# Designing a minibinder against a putative acetyltransferase

The target is a putative acetyltransferase from Pseudomonadota, possibly one domain of a larger protein. Its binding site spans helices, strands and loops, offering hydrophobic patches, acidic side chains and exposed backbone.

Target sequence: MIQIRNEIRPIRNEDTETLVAIWLEASQFAHSFLGQERLQLQSEQVRDIYLKQAENWVILENGQPAGFIGLMDQFIGGLFIDTKIHGKGLGRQLLDHALELKKTLSLEVYALNTQAHSFYLRNGFTETARDPQDGEGLPFEVIHMSRDL

Starting sequence of the 94-residue binder: MKRVSDEEARRLIEEYGAEIPVLYKELLELLKDRPIKAARVRRAKAEFERAASEALAAGDVNQAAKEHNIFYLTLKFFIGMYSGKIPSWAKAGG

This is the structural model for those sequences.
């Protein structure tokens, strides 16, 4: 059986609002414990800082942005897929793309985001540390993970 | 950043303006052996200065405060990444 591989390309300026919407909708499902006000504030920082400064790769579905992975060197600062698109392996495709580029990857994931934690375990990441607080000191445990090619 | 009164916007410009040179110097020191990334930071500073000056010339102090806020947070983002303190919103997975 021939598997369909989605196009992956660098971010373009016209992608910004679509990617912010993807980020926010996915975060509302996965990070609801942070609260809506904090997620809205974070979405502005994603728009104004992260999407401009990180190395962002966009995966397309039917010619439209369907997800992205943001990299700072070997660190994955974000991997987000359109919540309305399921079962197409888009997250794995972005992860494989990043791994080929960087050879070693690391990340942080909230322990409460059990779906993401499981996704990275299935994709060969191992836990390297835990922190009982996030980077702003909120009492949400953060799991550090890494993988080598 | 949400819109605020013009007086609050001017206060924010003063506060960020005091911190930005300190953070900028710290970041360039962290990047002293990384000339491509240092050049990226210098370009970000130039763009910030251009955008903030344009906003002030147009009388839009709120936009100028927003430009200061964005650059301030950009400096903190890079300092965090290169000193190992990852921003809270940079969590992989959703």
């Amino acid at each position: 059986m021939i598997q369909i591989r989605n196009e992956i390309r660098p971010i373009r300026n016209e992608d910004t609002e679509t990617l912010v919407a993807i980020w926010l909708e996915a975060s509302q499902f996965a990070h609801s414990f942070l609260g809506q006000e904090r997620l809205q504030l974070q979405s502005e920082q994603v728009r104004d800082i992260y999407l401009k400064q990180a190395e962002n790769w966009v995966i397309l579905e039917n010619g439209q942005p369907a997800g992205f992975i943001g990299l700072m060197d070997q660190f994955i600062g974000g991997l987000f897929i359109d919540t309305k698109i399921h079962g197409k392996g888009l997250g794995r495709q972005l992860l494989d793309h990043a791994l080929e580029l960087k050879k070693t990857l690391s990340l942080e994931v909230y322990a409460l985001n059990t779906q993401a934690h499981s996704f990275y375990l299935r994709n060969g990441f191992t836990e390297t540390a835990r922190d009982p607080q996030d980077g702003e000191g909120l009492p949400f445990e953060v799991i550090h993970m890494s993988r080598d090619l | 950043m949400k819109r605020v009164s013009d007086e609050e916007a001017r206060r924010l410009i003063e506060e960020y303006g005091a911190e930005i040179p300190v953070l900028y110097k710290e970041l360039l020191e962290l990047l002293k052996d990384r000339p491509i990334k240092a050049a990226r930071v210098r370009r970000a500073k130039a763009e910030f200065e251009r955008a903030a000056s344009e906003a002030l010339a147009a009388g839009d102090v709120n936009q100028a405060a927003k430009e200061h806020n964005i650059f301030y947070l950009t400096l903190k983002f890079f300092i965090g990444m290169y000193s190992g303190k990852i921003p809270s919103w940079a969590k992989a997975g959703g």

Initially, Phe77, Phe78 and Met81 in the binder's third helix gather around target Met72, while the binder's C-terminal loop forms backbone hydrogen bonds with target Glu108 and Leu79. All structures and outcomes here are computed predictions, with no binding measurements behind them. Each variant is compared with the parent sequence, the best design up to that point.

## 1. p.Ala90Leu

The loop mutation p.Ala90Leu is predicted to strengthen binding and is carried forward. Alanine only grazes the target strand from Phe75 to Gly77, whereas leucine rests against target Tyr50 and Gly77. The larger hydrophobic group probably fills unused space, outweighing some contacts lost elsewhere.

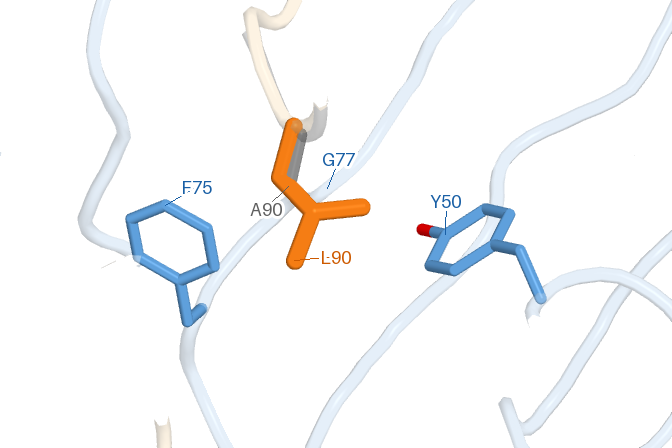
Binder p.Ala90Leu beside target Tyr50, Phe75 and Gly77, with the old side chain gray, the new one orange and target residues blue. Dashes in these pictures mark polar contacts in a single prediction; the text counts only contacts that most of the models share.

## 2. p.Phe78Met + p.Ala92Asp

With p.Phe78Met + p.Ala92Asp, predicted affinity decreases sharply, so the parent sequence stays. In helix 3, methionine gives up phenylalanine's packing against target Gln53 and Met72. In the loop, aspartate adds hydrogen bonds but loses alanine's contacts with target Ile76 and Leu107. Lost aromatic packing, a charge in hydrophobic surroundings, or both could be responsible.

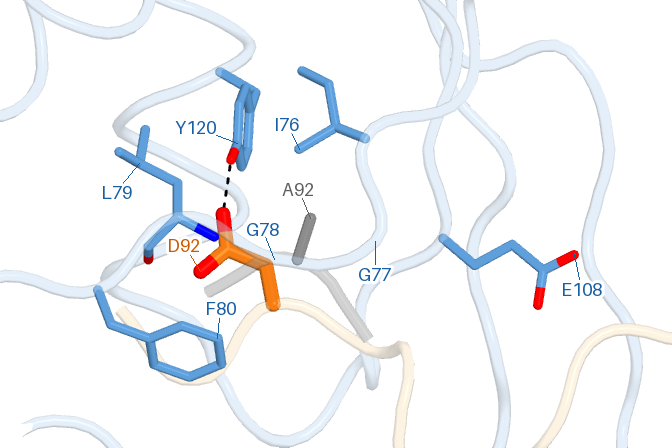
Binder p.Ala92Asp among target Ile76, Leu79, Glu108 and Tyr120.

## 3. p.Met81Phe + p.Ile86Pro

The pair p.Met81Phe + p.Ile86Pro increases predicted affinity and joins the parent sequence. Phenylalanine in helix 3 keeps methionine's contact with target Met72 and adds target Phe75. Proline in the loop gives up isoleucine's packing on target Phe75 and Glu108. An aromatic ring plausibly suits this hydrophobic patch, and proline may stiffen the loop, but their contributions cannot be separated.

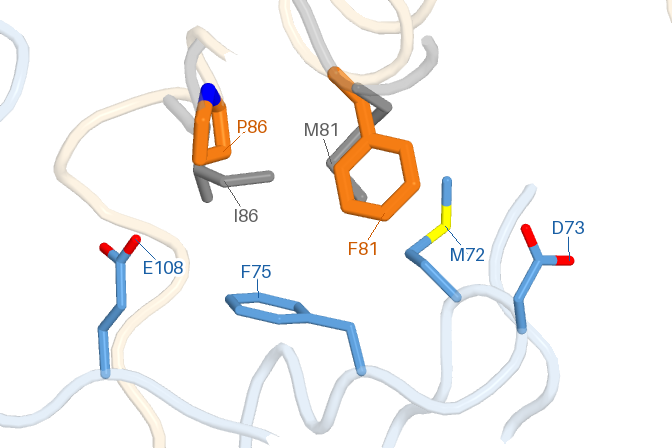
Binder p.Met81Phe + p.Ile86Pro with target Met72, Asp73, Phe75 and Glu108.

## 4. p.Ser88Lys + p.Trp89Ser

Together, p.Ser88Lys + p.Trp89Ser are predicted to weaken binding greatly and are discarded. At loop position 88, a salt bridge replaces the hydrogen bond to target Glu136. At 89, serine loses all of tryptophan's contacts with target Gln42, Gln45, Val46 and Tyr50. Uncovering this helical surface may cost more than the charge pair returns.

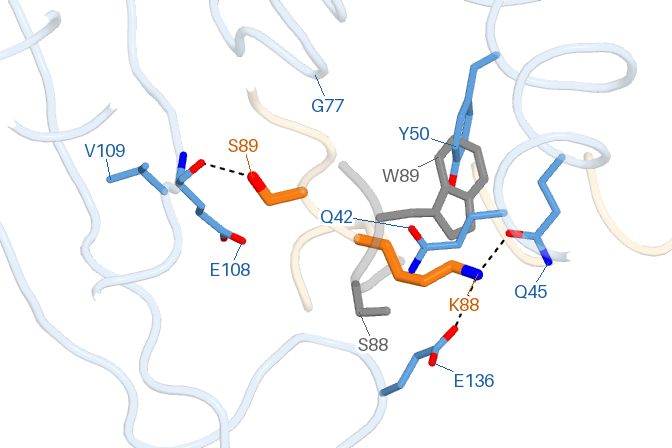
Binder p.Ser88Lys + p.Trp89Ser near target Gln42, Gln45, Tyr50 and Glu136.

## 5. p.Leu73Ile + p.Phe77Ile + p.Gly93Glu

For p.Leu73Ile + p.Phe77Ile + p.Gly93Glu, predicted affinity decreases steeply, and none is kept. In helix 3, binder Ile73 gains packing on target Gln45 and Ile49, but Ile77 lacks phenylalanine's reach to target Tyr50 and Met72. Loop position 93 exchanges backbone hydrogen bonds to target His31 and Asn113 for one to Leu79, and now meets target Ala26 and Phe80. The missing ring and a displaced loop are both possible causes.

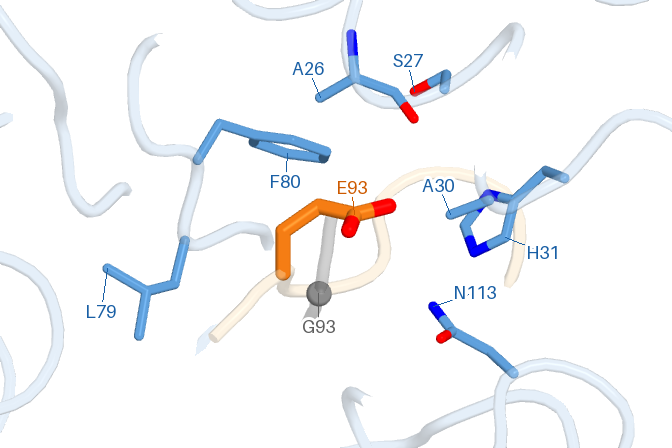
Binder p.Gly93Glu among target Ala26, His31, Leu79, Phe80 and Asn113.

## 6. p.Thr74Leu + p.Tyr82Lys + p.Pro86Lys

The variant p.Thr74Leu + p.Tyr82Lys + p.Pro86Lys is predicted to weaken binding severely and is dropped. In helix 3, leucine contacts target Gln53 as threonine does, while binder Lys82 loses tyrosine's hydrogen bond to target Asp73. Binder Lys86 gains packing on target Phe75 and a salt bridge with Glu108. These contacts do not explain so large a decline.

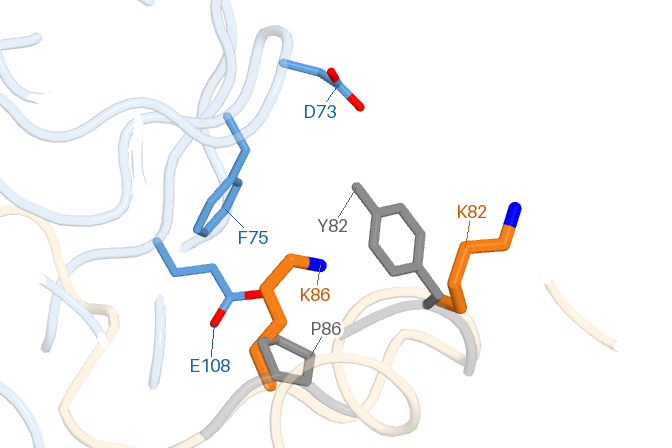
Binder p.Tyr82Lys + p.Pro86Lys beside target Asp73, Phe75 and Glu108.

## 7. p.Gly94Gln

At the C-terminus, p.Gly94Gln leaves predicted affinity about the same and is not adopted. The parent's glycine only skims the surface, while glutamine forms a backbone hydrogen bond with target Leu79 and lies against Ala116 and Phe119. Extra contacts evidently need not bring a net gain.

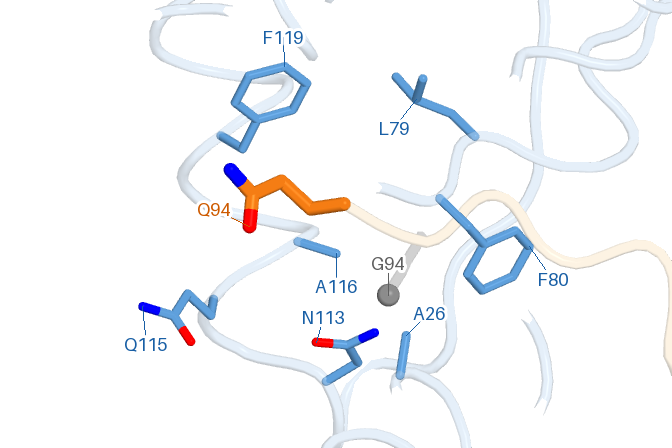
Binder p.Gly94Gln near target Leu79, Asn113, Ala116 and Phe119.

## 8. p.Ala92Ser

With p.Ala92Ser, predicted affinity decreases, so alanine stays in the loop. Serine keeps the backbone bond to target Glu108 and hydrogen-bonds to Tyr120, but loses packing against target Ile76 and Leu107. Neighboring binder Lys91 also loses its backbone bond to target Gly77. This largely nonpolar spot appears to prefer a plain methyl group.

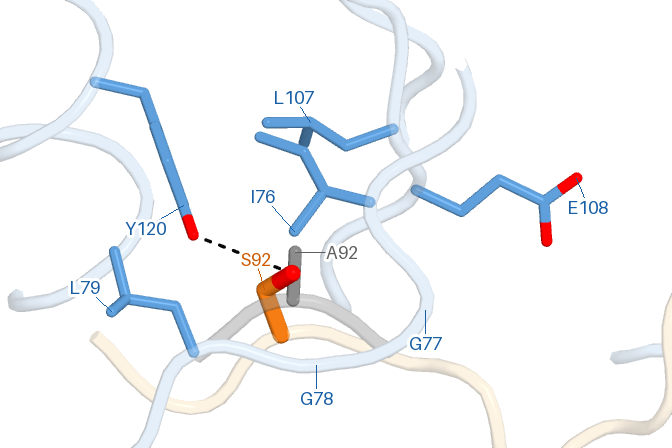
Binder p.Ala92Ser with target Ile76, Leu107, Glu108 and Tyr120.

## 9. p.Ile36Glu + p.Trp89Ile

The combination p.Ile36Glu + p.Trp89Ile is predicted to strengthen binding, and both mutations are retained. Position 36, in helix 2, makes no lasting target contact before or after. Of tryptophan's partners, binder Ile89 keeps only target Gln42, while binder Pro86 settles onto target Phe75 and Glu108. The loop may seat better with less bulk, although the contacts give no clear explanation.

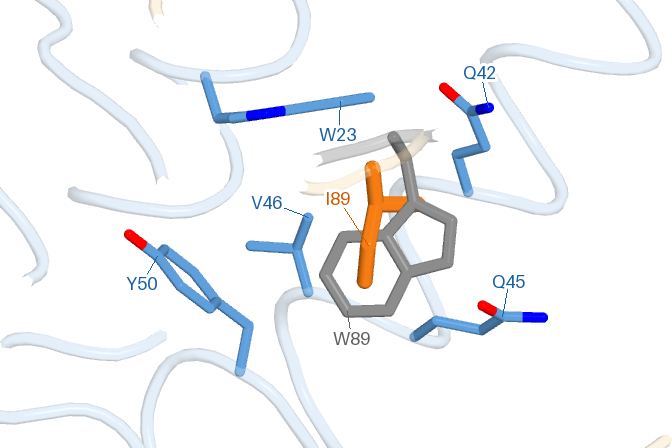
Binder p.Trp89Ile beside target Gln42, Gln45, Val46 and Tyr50.

## 10. p.Pro21Lys + p.Ala44Leu + p.Gly94Gln

Introducing p.Pro21Lys + p.Ala44Leu + p.Gly94Gln increases predicted affinity, giving a new parent sequence. Position 21, in helix 1, stays off the interface. Leucine in helix 2 reaches target Gln53, which alanine does not, and the terminal glutamine adds packing on target Ala116 and Phe119. Since glutamine alone is neutral in variant 7, leucine's contact or the removal of a helical proline may matter more, but neither is tested alone.

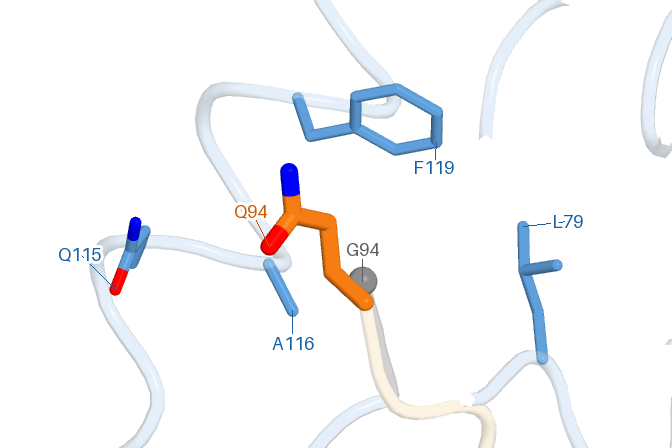
Binder p.Gly94Gln with target Leu79, Gln115, Ala116 and Phe119.

## 11. p.Pro86Arg + p.Ile89Met

The loop pair p.Pro86Arg + p.Ile89Met is predicted to weaken binding and is set aside. Arginine keeps proline's partners and adds a salt bridge to target Glu108. Methionine, like the parent's isoleucine, touches target Gln42 and Gln45. With no contact lost, the cause is unclear, though greater flexibility is one possibility.

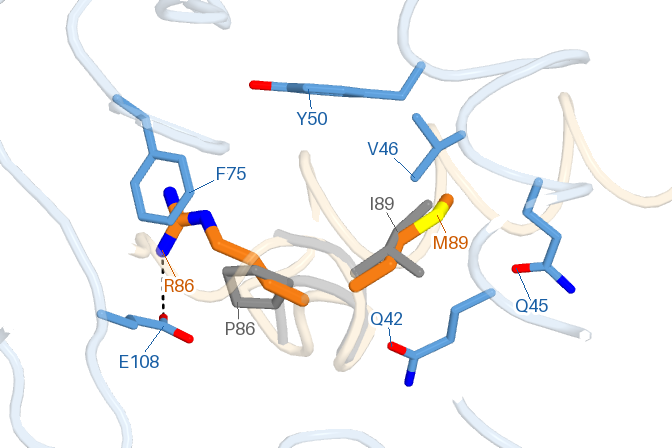
Binder p.Pro86Arg + p.Ile89Met near target Gln42, Gln45, Phe75 and Glu108.

## 12. p.Leu90Met + p.Gln94Val

After p.Leu90Met + p.Gln94Val, predicted affinity is essentially unchanged, and the parent sequence stands. Methionine preserves leucine's contacts and extends to target Met72 and Phe75. Valine reproduces glutamine's backbone bond and packing. Both loop positions seem to tolerate substitutes that cover the same surface.

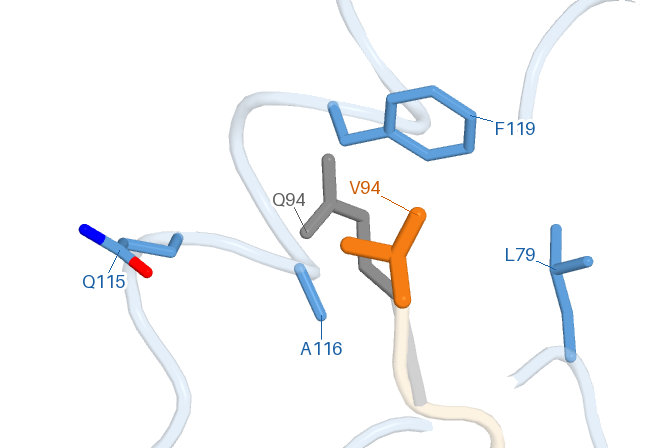
Binder p.Gln94Val beside target Leu79, Ala116 and Phe119.

## 13. p.Arg10Glu + p.Glu14Val + p.Arg50Glu

The mutations p.Arg10Glu + p.Glu14Val + p.Arg50Glu make little difference to predicted affinity and are not kept. They lie in helices 1 and 2, where neither the old nor the new side chains engage the target consistently, which probably explains why the altered charges are tolerated.

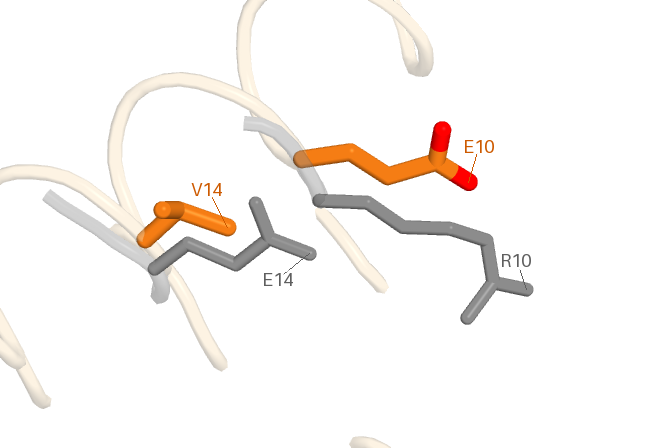
Binder p.Arg10Glu + p.Glu14Val, with no target residue near enough to draw.

## 14. p.Leu90Tyr

On its own, p.Leu90Tyr greatly decreases predicted affinity, so leucine remains. Tyrosine still meets target Tyr50 and Gly77 and adds Phe75, but hydrogen bonds disappear from binder Ser88 to target Gln42 and from binder Gly93 to target Tyr120. The bulky, rigid ring may push the surrounding loop out of place.

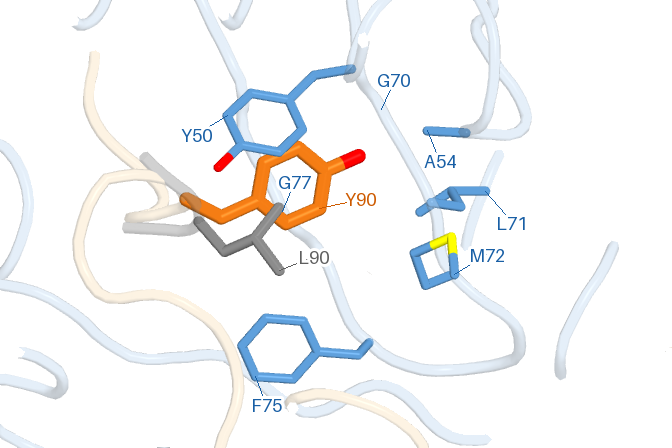
Binder p.Leu90Tyr among target Tyr50, Met72, Phe75 and Gly77.

## 15. p.Lys91Asp

The charge reversal p.Lys91Asp is predicted to weaken binding drastically and is rejected. Lysine forms a salt bridge with target Glu108, lies along Tyr110 and Val142, and bonds through its backbone to target Gly77. Aspartate loses all of this and sits loosely near target His31 and Phe80, while binder Gln94 loses its bond to target Leu79. Repulsion from the target's glutamate plausibly dislodges the loop.

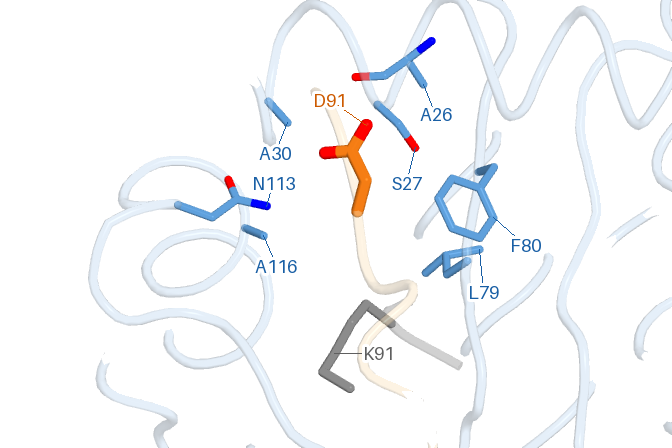
Binder p.Lys91Asp, with the old binder overlaid on the new pose, near target Ala26, Leu79, Phe80 and Asn113.

## 16. p.Arg50Glu + p.Asn69Arg

With p.Arg50Glu + p.Asn69Arg, predicted affinity holds roughly steady, and the parent sequence is retained. These positions in helices 2 and 3 lack persistent target contacts before and after. Binder Thr74 picks up target Ile49 without evident benefit.

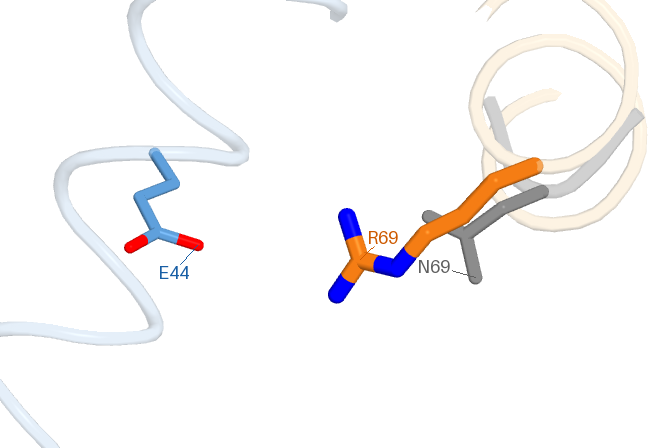
Binder p.Asn69Arg near target Glu44.

## What this target wants from a binder

The best design is variant 10, with a confidently modelled interface and far higher predicted affinity than the start. It carries p.Pro21Lys + p.Ile36Glu + p.Ala44Leu + p.Met81Phe + p.Ile86Pro + p.Trp89Ile + p.Ala90Leu + p.Gly94Gln.

Final sequence: MKRVSDEEARRLIEEYGAEIKVLYKELLELLKDRPEKAARVRRLKAEFERAASEALAAGDVNQAAKEHNIFYLTLKFFIGFYSGKPPSILKAGQ

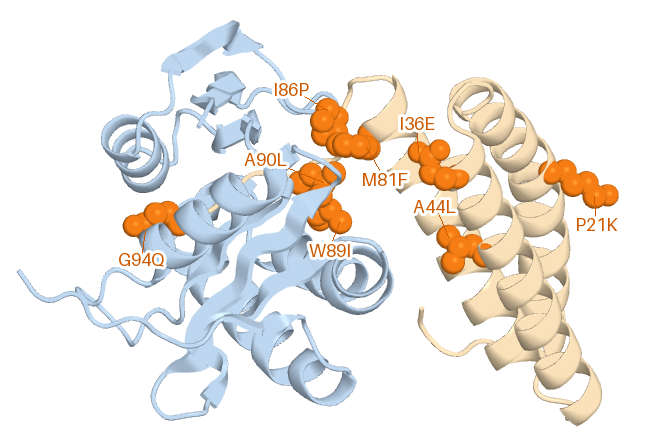
The final complex, with the target pale blue, the binder pale orange and side chains that differ from the start as orange spheres.

The predictions favor an interface carried by the binder's third helix and terminal loop. In the helix, they favor phenylalanines at 77, 78 and 81 around target Met72, although this evidence comes from combined mutations. From helix 2, binder Lys37 pairs with target Asp73, and binder Arg40 and Leu44 meet target Gln53.

The clearest preferences lie in the loop: leucine or methionine at 90 against target Tyr50, lysine at 91 opposite target Glu108, and alanine at 92 beside target Leu107 and Tyr120. Backbone bonds to target Gly77, Leu79 and Glu108 hold this stretch. The favored loop also has Pro86, Ser88, Ile89 and Gly93, none tested singly, while position 94 accepts several residues.

The predictions argue against tyrosine at 90, an acid at 91 and polar groups at 92. Less certainly, they disfavor long basic side chains at 86 or 88, serine at 89 and glutamate at 93, even where a new salt bridge or hydrogen bond appears.